Biochemist: The target is a DUF6593 domain-containing protein from Agaricomycetes incertae sedis: MTTQKLTLTTTSLHNVVIANSSDVIYYEIVTPKWERCITRINKLDPNMREFDLIGELKNEDDKPVAVRIYGGEFRPVEEFLRVREGDADPHGRFKGKDGKEYVWRVKNRQLELVRENTPDGKPVAVFHKHKRYLFVLRMSRLPYIEIESDVLDMLDSLIISFLLMERRRRHGDK

The starting nanobody, numbered sequentially along its chain, is: DVQLQASGGGSVQAGGSLRLSCVASQNMDNFDLDGWYRQVPGSQRERVALIIFKKKLYAGSVEGRFTISRDNAKNSIYLQMNNLKPEDSAVYYCRALGDDTYWGQGTQVTVSS

Predicted structure:
Amino acid sequence: MTTQKLTLTTTSLHNVVIANSSDVIYYEIVTPKWERCITRINKLDPNMREFDLIGELKNEDDKPVAVRIYGGEFRPVEEFLRVREGDADPHGRFKGKDGKEYVWRVKNRQLELVRENTPDGKPVAVFHKHKRYLFVLRMSRLPYIEIESDVLDMLDSLIISFLLMERRRRHGDK
Amino acid sequence: DVQLQASGGGSVQAGGSLRLSCVASQNMDNFDLDGWYRQVPGSQRERVALIIFKKKLYAGSVEGRFTISRDNAKNSIYLQMNNLKPEDSAVYYCRALGDDTYWGQGTQVTVSS
Repeated sequence: MTTQKLTLTTTSLHNVVIANSSDVIYYEIVTPKWERCITRINKLDPNMREFDLIGELKNEDDKPVAVRIYGGEFRPVEEFLRVREGDADPHGRFKGKDGKEYVWRVKNRQLELVRENTPDGKPVAVFHKHKRYLFVLRMSRLPYIEIESDVLDMLDSLIISFLLMERRRRHGDK
Repeated sequence: DVQLQASGGGSVQAGGSLRLSCVASQNMDNFDLDGWYRQVPGSQRERVALIIFKKKLYAGSVEGRFTISRDNAKNSIYLQMNNLKPEDSAVYYCRALGDDTYWGQGTQVTVSS
């Protein structure tokens, strides 16, 4: 059993680094002020010491409406992160590299990712929100995602779907 | 709004050293002052060094010569540049991530042969 902890450097989903503390997993998410219609998602290639552009979100009024992965065509977010018709709870589904369906769902007001075929199983990823401690001024815990090692081969899709899902949730969309 | 003030540039001979400083104007609650970039005219701005939590990432061309550091109490990051080469000549910018991407105004580094 192994779990990777990826910490977000800020609470923003528009301009943030998502990284583990001891390894070479780094994602950089940037949405520059002069180009707010595009969020770029870059991943560190530790062998080349360069960031590769792995994904782009097209935004309308800070809401992602289309996604492009690995330089492909922009497609509607709903084609990548699908929503079950009639469901009142925030959710989003995508197909992993293994051909299986994964579902983002809300539990305890936080997102977790589960395999659709094992709904009672342990989540494969859990997002822990920023926490502020009322007893100590300026004391806080940065948000982080705990990710099971057996889904690390689809980490790019996991991060992109997480960004889409958490942004959707913060905007109040289903 | 956050303002970043970069300083410490100048002219030096090859083999010399400079120390760049960048100070953020405001409290860093949801704000990560995390890196140095550089740009020569007509080229894209390139990453020089990042500091992510306690880890430091350097461009290959500067590894072993440059050191990034952070002083959270002073809302500052620094770039110690040793064994400078003419190809290090550029405008150096500090960066912060938060509700926006923030850049310092830049500080010129000029290295003579």

Structural biologist: All structures and binding effects here are computed predictions, not laboratory measurements.

Biochemist: What does L97F in the binder's CDR3 do?

Structural biologist: It is strongly disfavored by the calculation. Leucine rests against target N15 and V16, whereas the phenylalanine candidate has no reliable predicted pose. The site may not accommodate a rigid ring, though that is an inference. The starting design remains our reference.

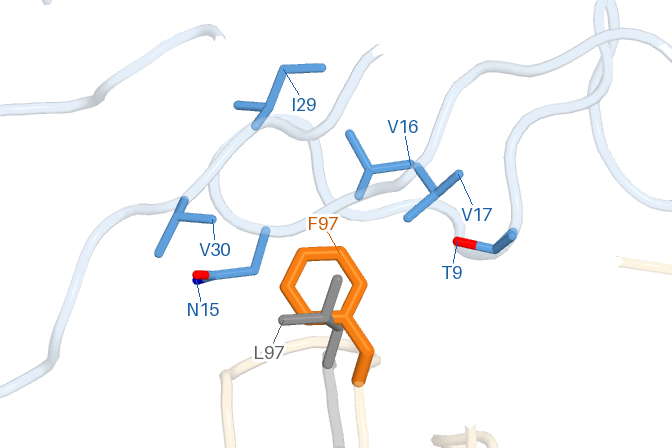
L97F near target N15, V16 and V17, with the old side chain gray, the new one orange and target residues blue. Each close-up shows one of several predicted models, with close polar atoms joined by dashes; the text follows the consensus of the predictions, so the two can differ.

Biochemist: How about Y58R in CDR2?

Structural biologist: The calculation disfavors it. Tyrosine has no consistent target contact, and arginine only grazes target R49. Meanwhile, binder K55 loses target S21, and binder L57 loses target L44 and F51. A positive charge near R49 may unsettle this stretch.

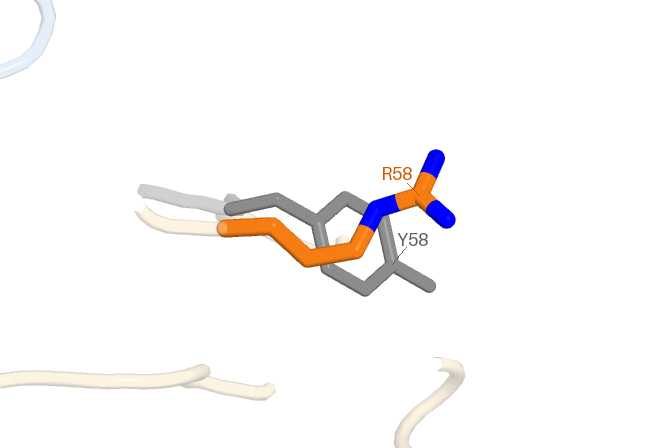
Y58R, with no target residue close enough to be drawn.

Biochemist: And D34E in CDR1?

Structural biologist: That swap is heavily disfavored. Aspartate just brushes target V17, and with glutamate the binder cannot be placed confidently. The charge is unchanged, so the extra length may be the difficulty.

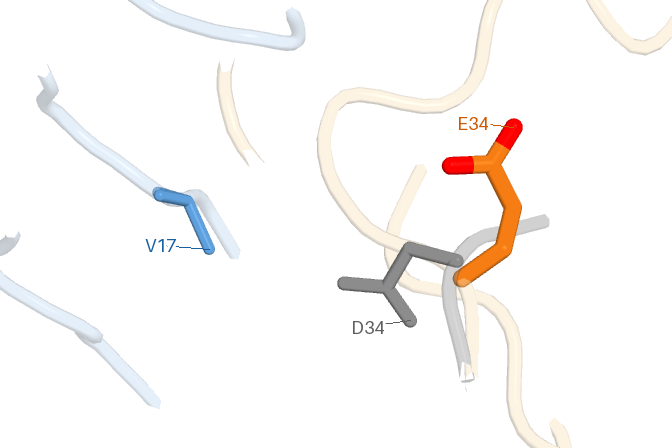
D34E, overlaid on the reference pose, beside target V17.

Biochemist: What happens with F53L and K55L together in CDR2?

Structural biologist: The pair is favored and becomes the reference. Binder L53 keeps the contacts with target T7 and T9 but gives up A19. Position 55 moves from target S21 and S22 to Y26, whose aromatic ring is a plausible partner for leucine. Neither swap can take the credit alone.

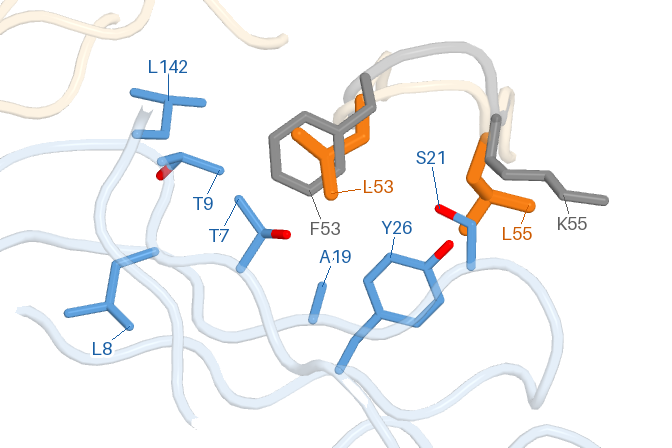
F53L and K55L among target T7, T9, A19, S21 and Y26.

Biochemist: What about T101E in CDR3?

Structural biologist: The calculation is essentially indifferent, so the swap is not kept. Threonine's hydrogen bond to target N15 gives way to glutamate lying against target V30, perhaps an even trade.

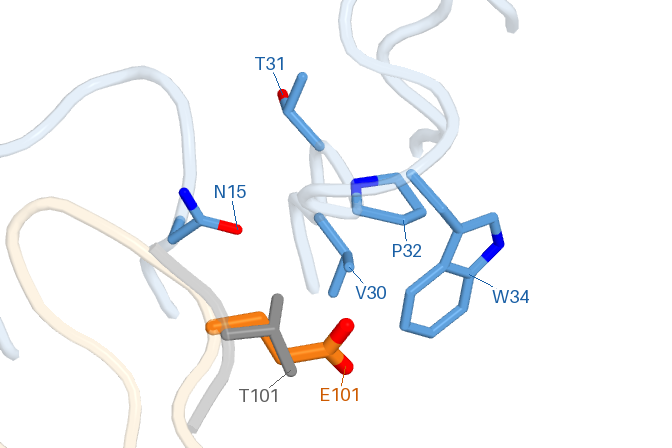
T101E near target N15 and V30.

Biochemist: Suppose CDR2 takes L53A and L57S.

Structural biologist: That candidate is strongly disfavored. In the reference, L53 touches target T7 and T9, while L57 lies against target L44 and R49. Shorter side chains probably sacrifice that packing, but no dependable pose emerges to show it.

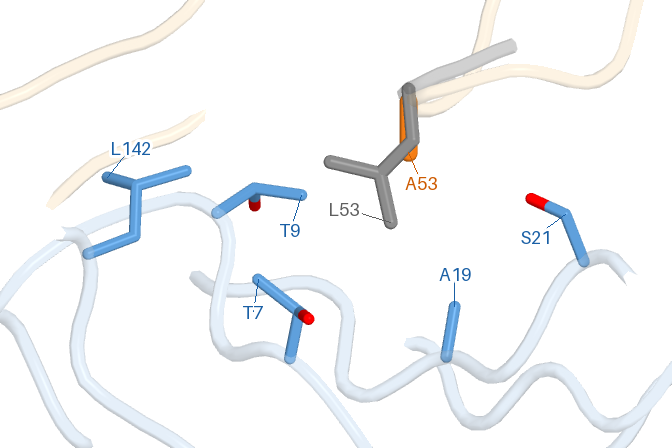
L53A, overlaid on the reference pose, near target T7 and T9.

Biochemist: How do L97V and G98T fare in CDR3?

Structural biologist: They are disfavored by a wide margin. Beforehand, L97 meets target N15 and V16, and the G98 backbone hydrogen-bonds to target S12. Afterward the placement is uncertain. Both replacements branch close to the backbone, which could restrict the loop's shape.

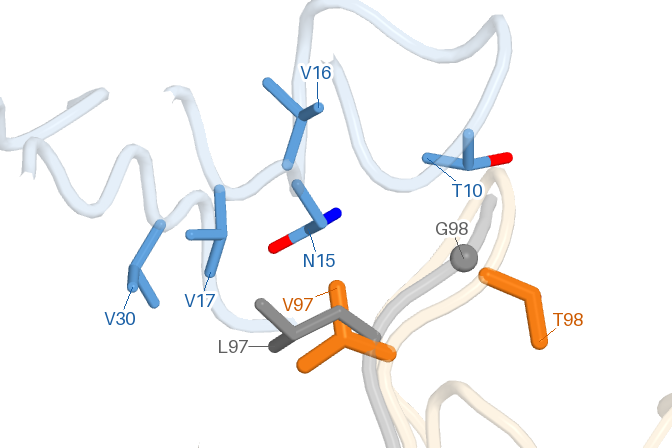
L97V and G98T near target T10, N15 and V16.

Biochemist: And I52E with Y58E in CDR2?

Structural biologist: The calculation strongly disfavors them and finds no trustworthy pose. Binder I52 normally sits against target V17 and Y26, while Y58 has no stable partner. Putting a charge on that largely nonpolar patch could be costly, though the two effects are not separated.

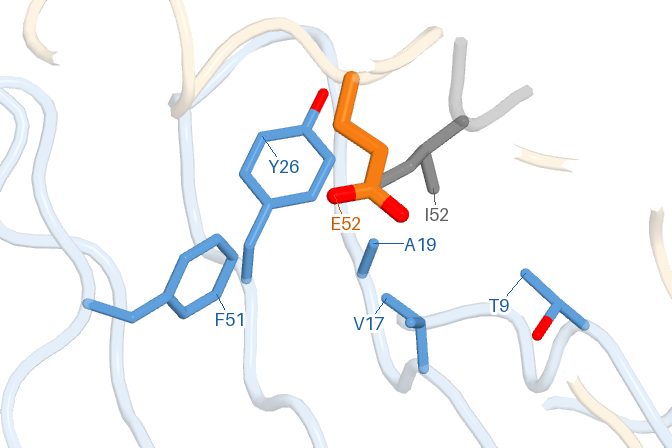
I52E, overlaid on the reference pose, near target V17, Y26 and F51.

Biochemist: What about K54D and K56I in CDR2, plus D99E and T101E in CDR3?

Structural biologist: This set is favored, and all four swaps enter the reference. Position 54 settles more closely against target S21, while 56 still only skims target R49. Position 99 goes from glancing contacts with target S12 and N15 to a backbone hydrogen bond with N15. Binder E101 again trades target N15 for V30, and binder L55 gains target L44. Since T101E alone is neutral, the benefit presumably involves the other swaps or their combination.

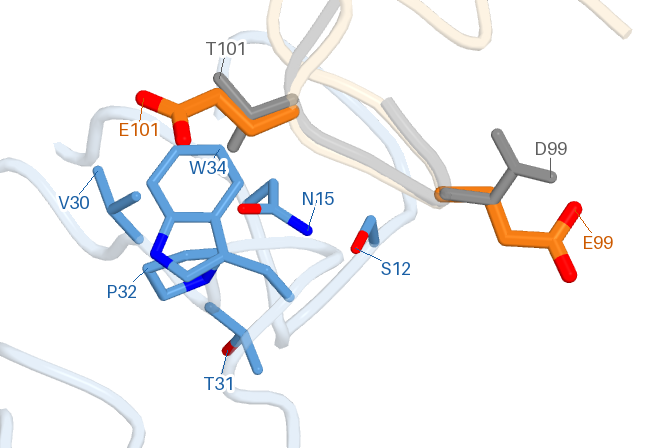
T101E and D99E near target S12, N15 and V30.

Biochemist: What comes of M28L in CDR1 with D54K, L97R and E101T?

Structural biologist: The combination is strongly disfavored. Binder position 28 still has no regular partner, 54 stays against target S21, and 101 exchanges target V30 for its old bond to N15. Arginine 97 keeps target N15 and V16, adding V17 and a salt bridge to E28. These reasonable-looking contacts do not explain the result.

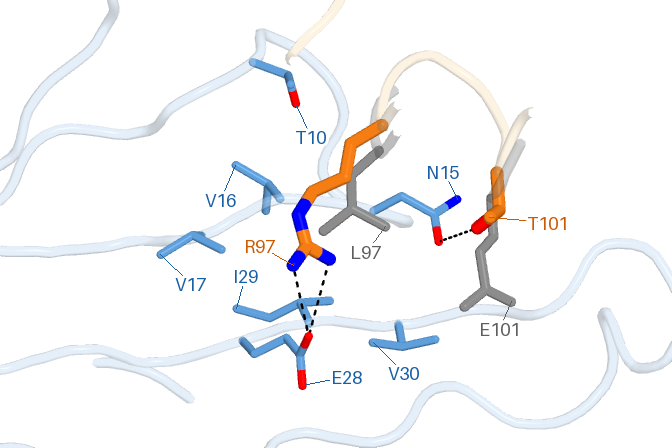
L97R and E101T near target N15, V16, V17, E28 and V30.

Biochemist: And L33S alone, in CDR1?

Structural biologist: The calculation favors it, making this the new reference. Leucine has no lasting target contact, but serine hydrogen-bonds to target E28, suggesting that a small hydroxyl suits that carboxylate. Binder D32 also gains a hydrogen bond to target T9, while I52 and L53 reach target F51 and V17, respectively. In exchange, binder D54, L55 and G98 lose contacts with target S21, L44 and S12, so the benefit may include a broader resettling.

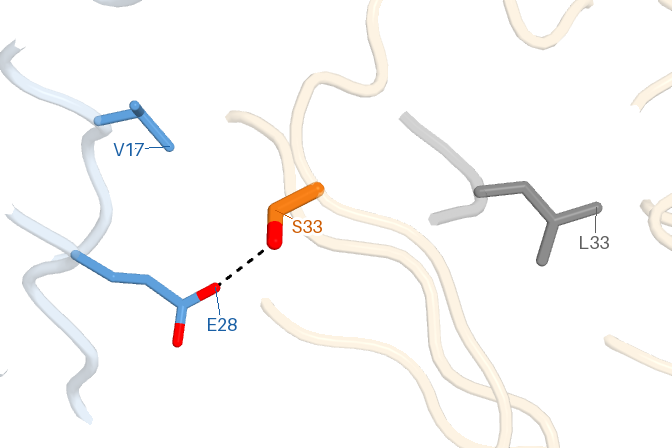
L33S beside target V17 and E28, with the old binder overlaid on the new pose.

Biochemist: What if S33D is paired with L57I?

Structural biologist: That pair is disfavored. Aspartate touches target V17 and E28, but replaces the hydrogen bond with a negative charge beside E28's own. Isoleucine only grazes target L44, R49 and F51, where leucine sits snugly, and binder D32 loses its bond to target T9. Repulsion, looser packing or both could be responsible.

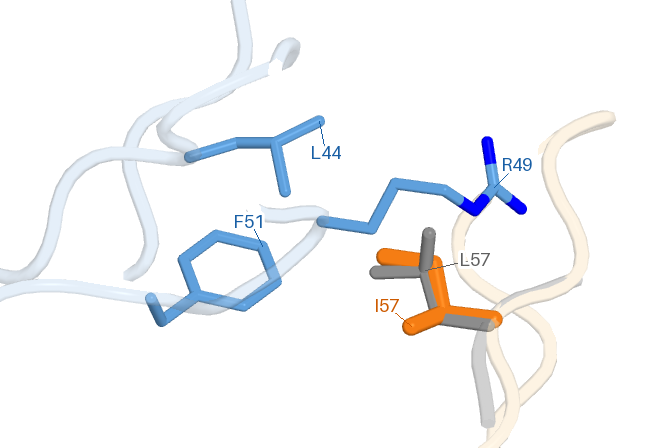
L57I beside target L44, R49 and F51.

Biochemist: How does E101W come out?

Structural biologist: It is heavily disfavored. Glutamate touches target V30, and tryptophan adds target N15, E28 and a hydrogen bond to the I29 backbone. However, binder L97 shifts from target E28 and V30 to V16, and binder D32 loses its bond to target T9. The large ring may win its contacts at its neighbors' expense.

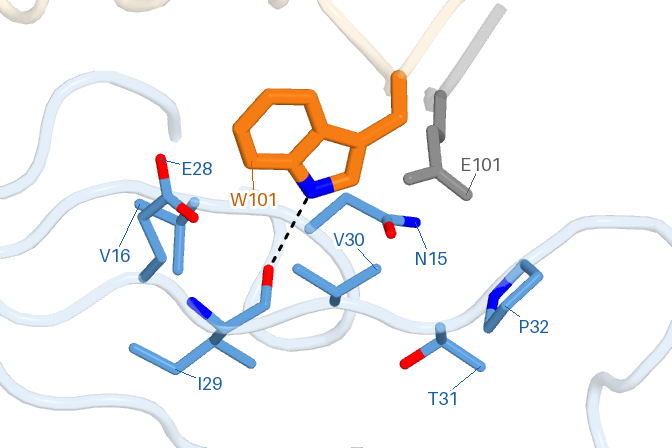
E101W near target N15, E28, I29 and V30.

Biochemist: Consider S33V, L53K, E99Q and D100N together.

Structural biologist: The calculation disfavors them strongly. Valine cannot supply serine's hydrogen bond to target E28. Position 53 leaves target T9, V17 and Y26 for a salt bridge with D23. Position 99 moves from target T10 and N15 to hydrogen bonds with T11 and the S12 backbone, and 100 leaves target K33, only brushing N15. The new polar contacts apparently fail to repay the losses.

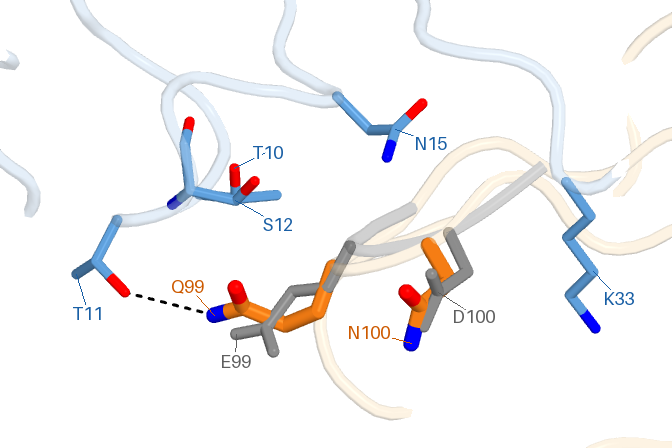
E99Q and D100N near target T11, S12, N15 and K33.

Biochemist: What about D54E with L97Y?

Structural biologist: This candidate is also strongly disfavored, with no convincing pose. In the reference, D54 hydrogen-bonds to target S21 and Y26, and L97 fits against target N15, E28 and V30. Trouble with a ring would echo L97F, but the longer acid may contribute.

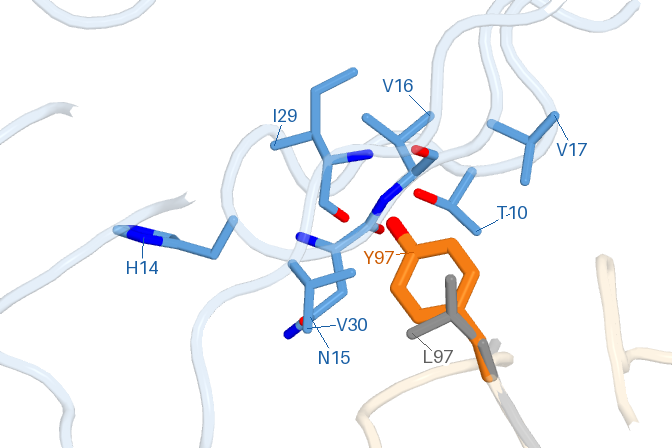
L97Y, overlaid on the reference pose, near target N15, V16 and V30.

Biochemist: And D32F in CDR1 with L53D?

Structural biologist: They come out about level with the reference, which stays. Phenylalanine gives up the hydrogen bond to target T9 but spreads over T9, T10 and N15 through V17. Aspartate 53 loses leucine's packing, and binder D54 loses its bonds to target S21 and Y26. A gain in one loop may offset a loss in the other.

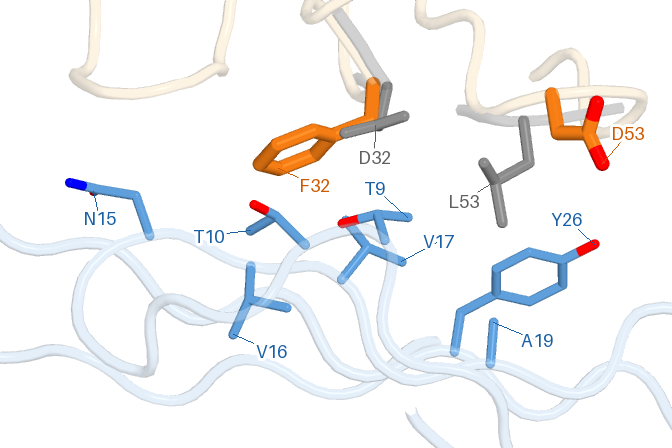
D32F and L53D near target T9, T10, N15, V17 and Y26.

Biochemist: What do I52V, L53F, L57F and E101D do together?

Structural biologist: They are sharply disfavored by the calculation. The reference's I52, L53 and L57 collectively cover target T9, V17, Y26, L44, R49 and F51, while E101 touches target V30. Resizing them all may spoil the fit, but the pose is too uncertain to say where.

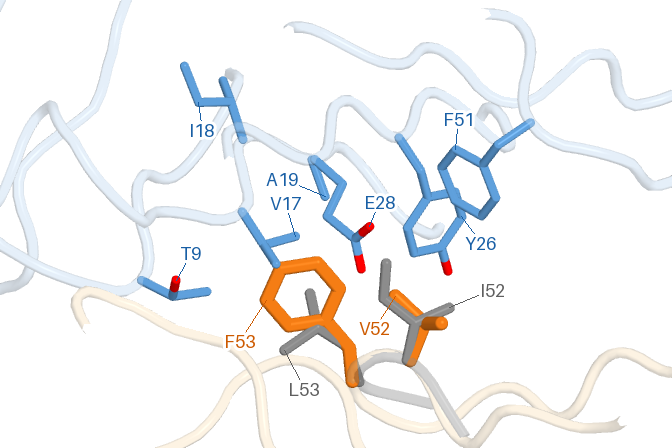
L53F and I52V, overlaid on the reference pose, near target T9, V17, Y26 and F51.

Biochemist: Which design is best overall?

Structural biologist: The reference carrying L33S, F53L, K54D, K55L, K56I, D99E and T101E. It has a confidently predicted interface and is strongly favored over the start: DVQLQASGGGSVQAGGSLRLSCVASQNMDNFDSDGWYRQVPGSQRERVALIILDLILYAGSVEGRFTISRDNAKNSIYLQMNNLKPEDSAVYYCRALGEDEYWGQGTQVTVSS

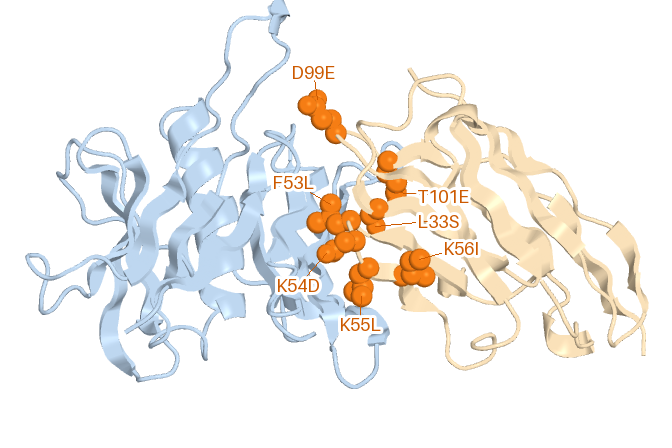
The final complex, with the target pale blue, the binder pale orange and side chains that differ from the start as orange spheres.

Biochemist: So what does this target want from a binder?

Structural biologist: The predictions favor aliphatic side chains at binder I52, L53, L55 and L57, covering the target's strand residues V17, Y26, L44 and F51. Around target E28, they favor a small hydrogen-bond donor, binder S33, the only gain traced to a single swap. Binder R47 and R95 form salt bridges there too, though neither is varied.

At the binder's position 97, the preferred design keeps leucine against target N15, E28 and V30. Its polar anchors include D32 to target T9, D54 to target S21 and Y26, and the E99 backbone to target N15, although D32 and L53 tolerate being replaced together.

The predictions argue against phenylalanine at binder position 97, tryptophan at 101, glutamate at 34 and arginine at 58. Combined swaps also cast doubt on acids at 33 or 52 and on replacing either L57 or L97. Extra contacts alone are not enough for a candidate to be favored.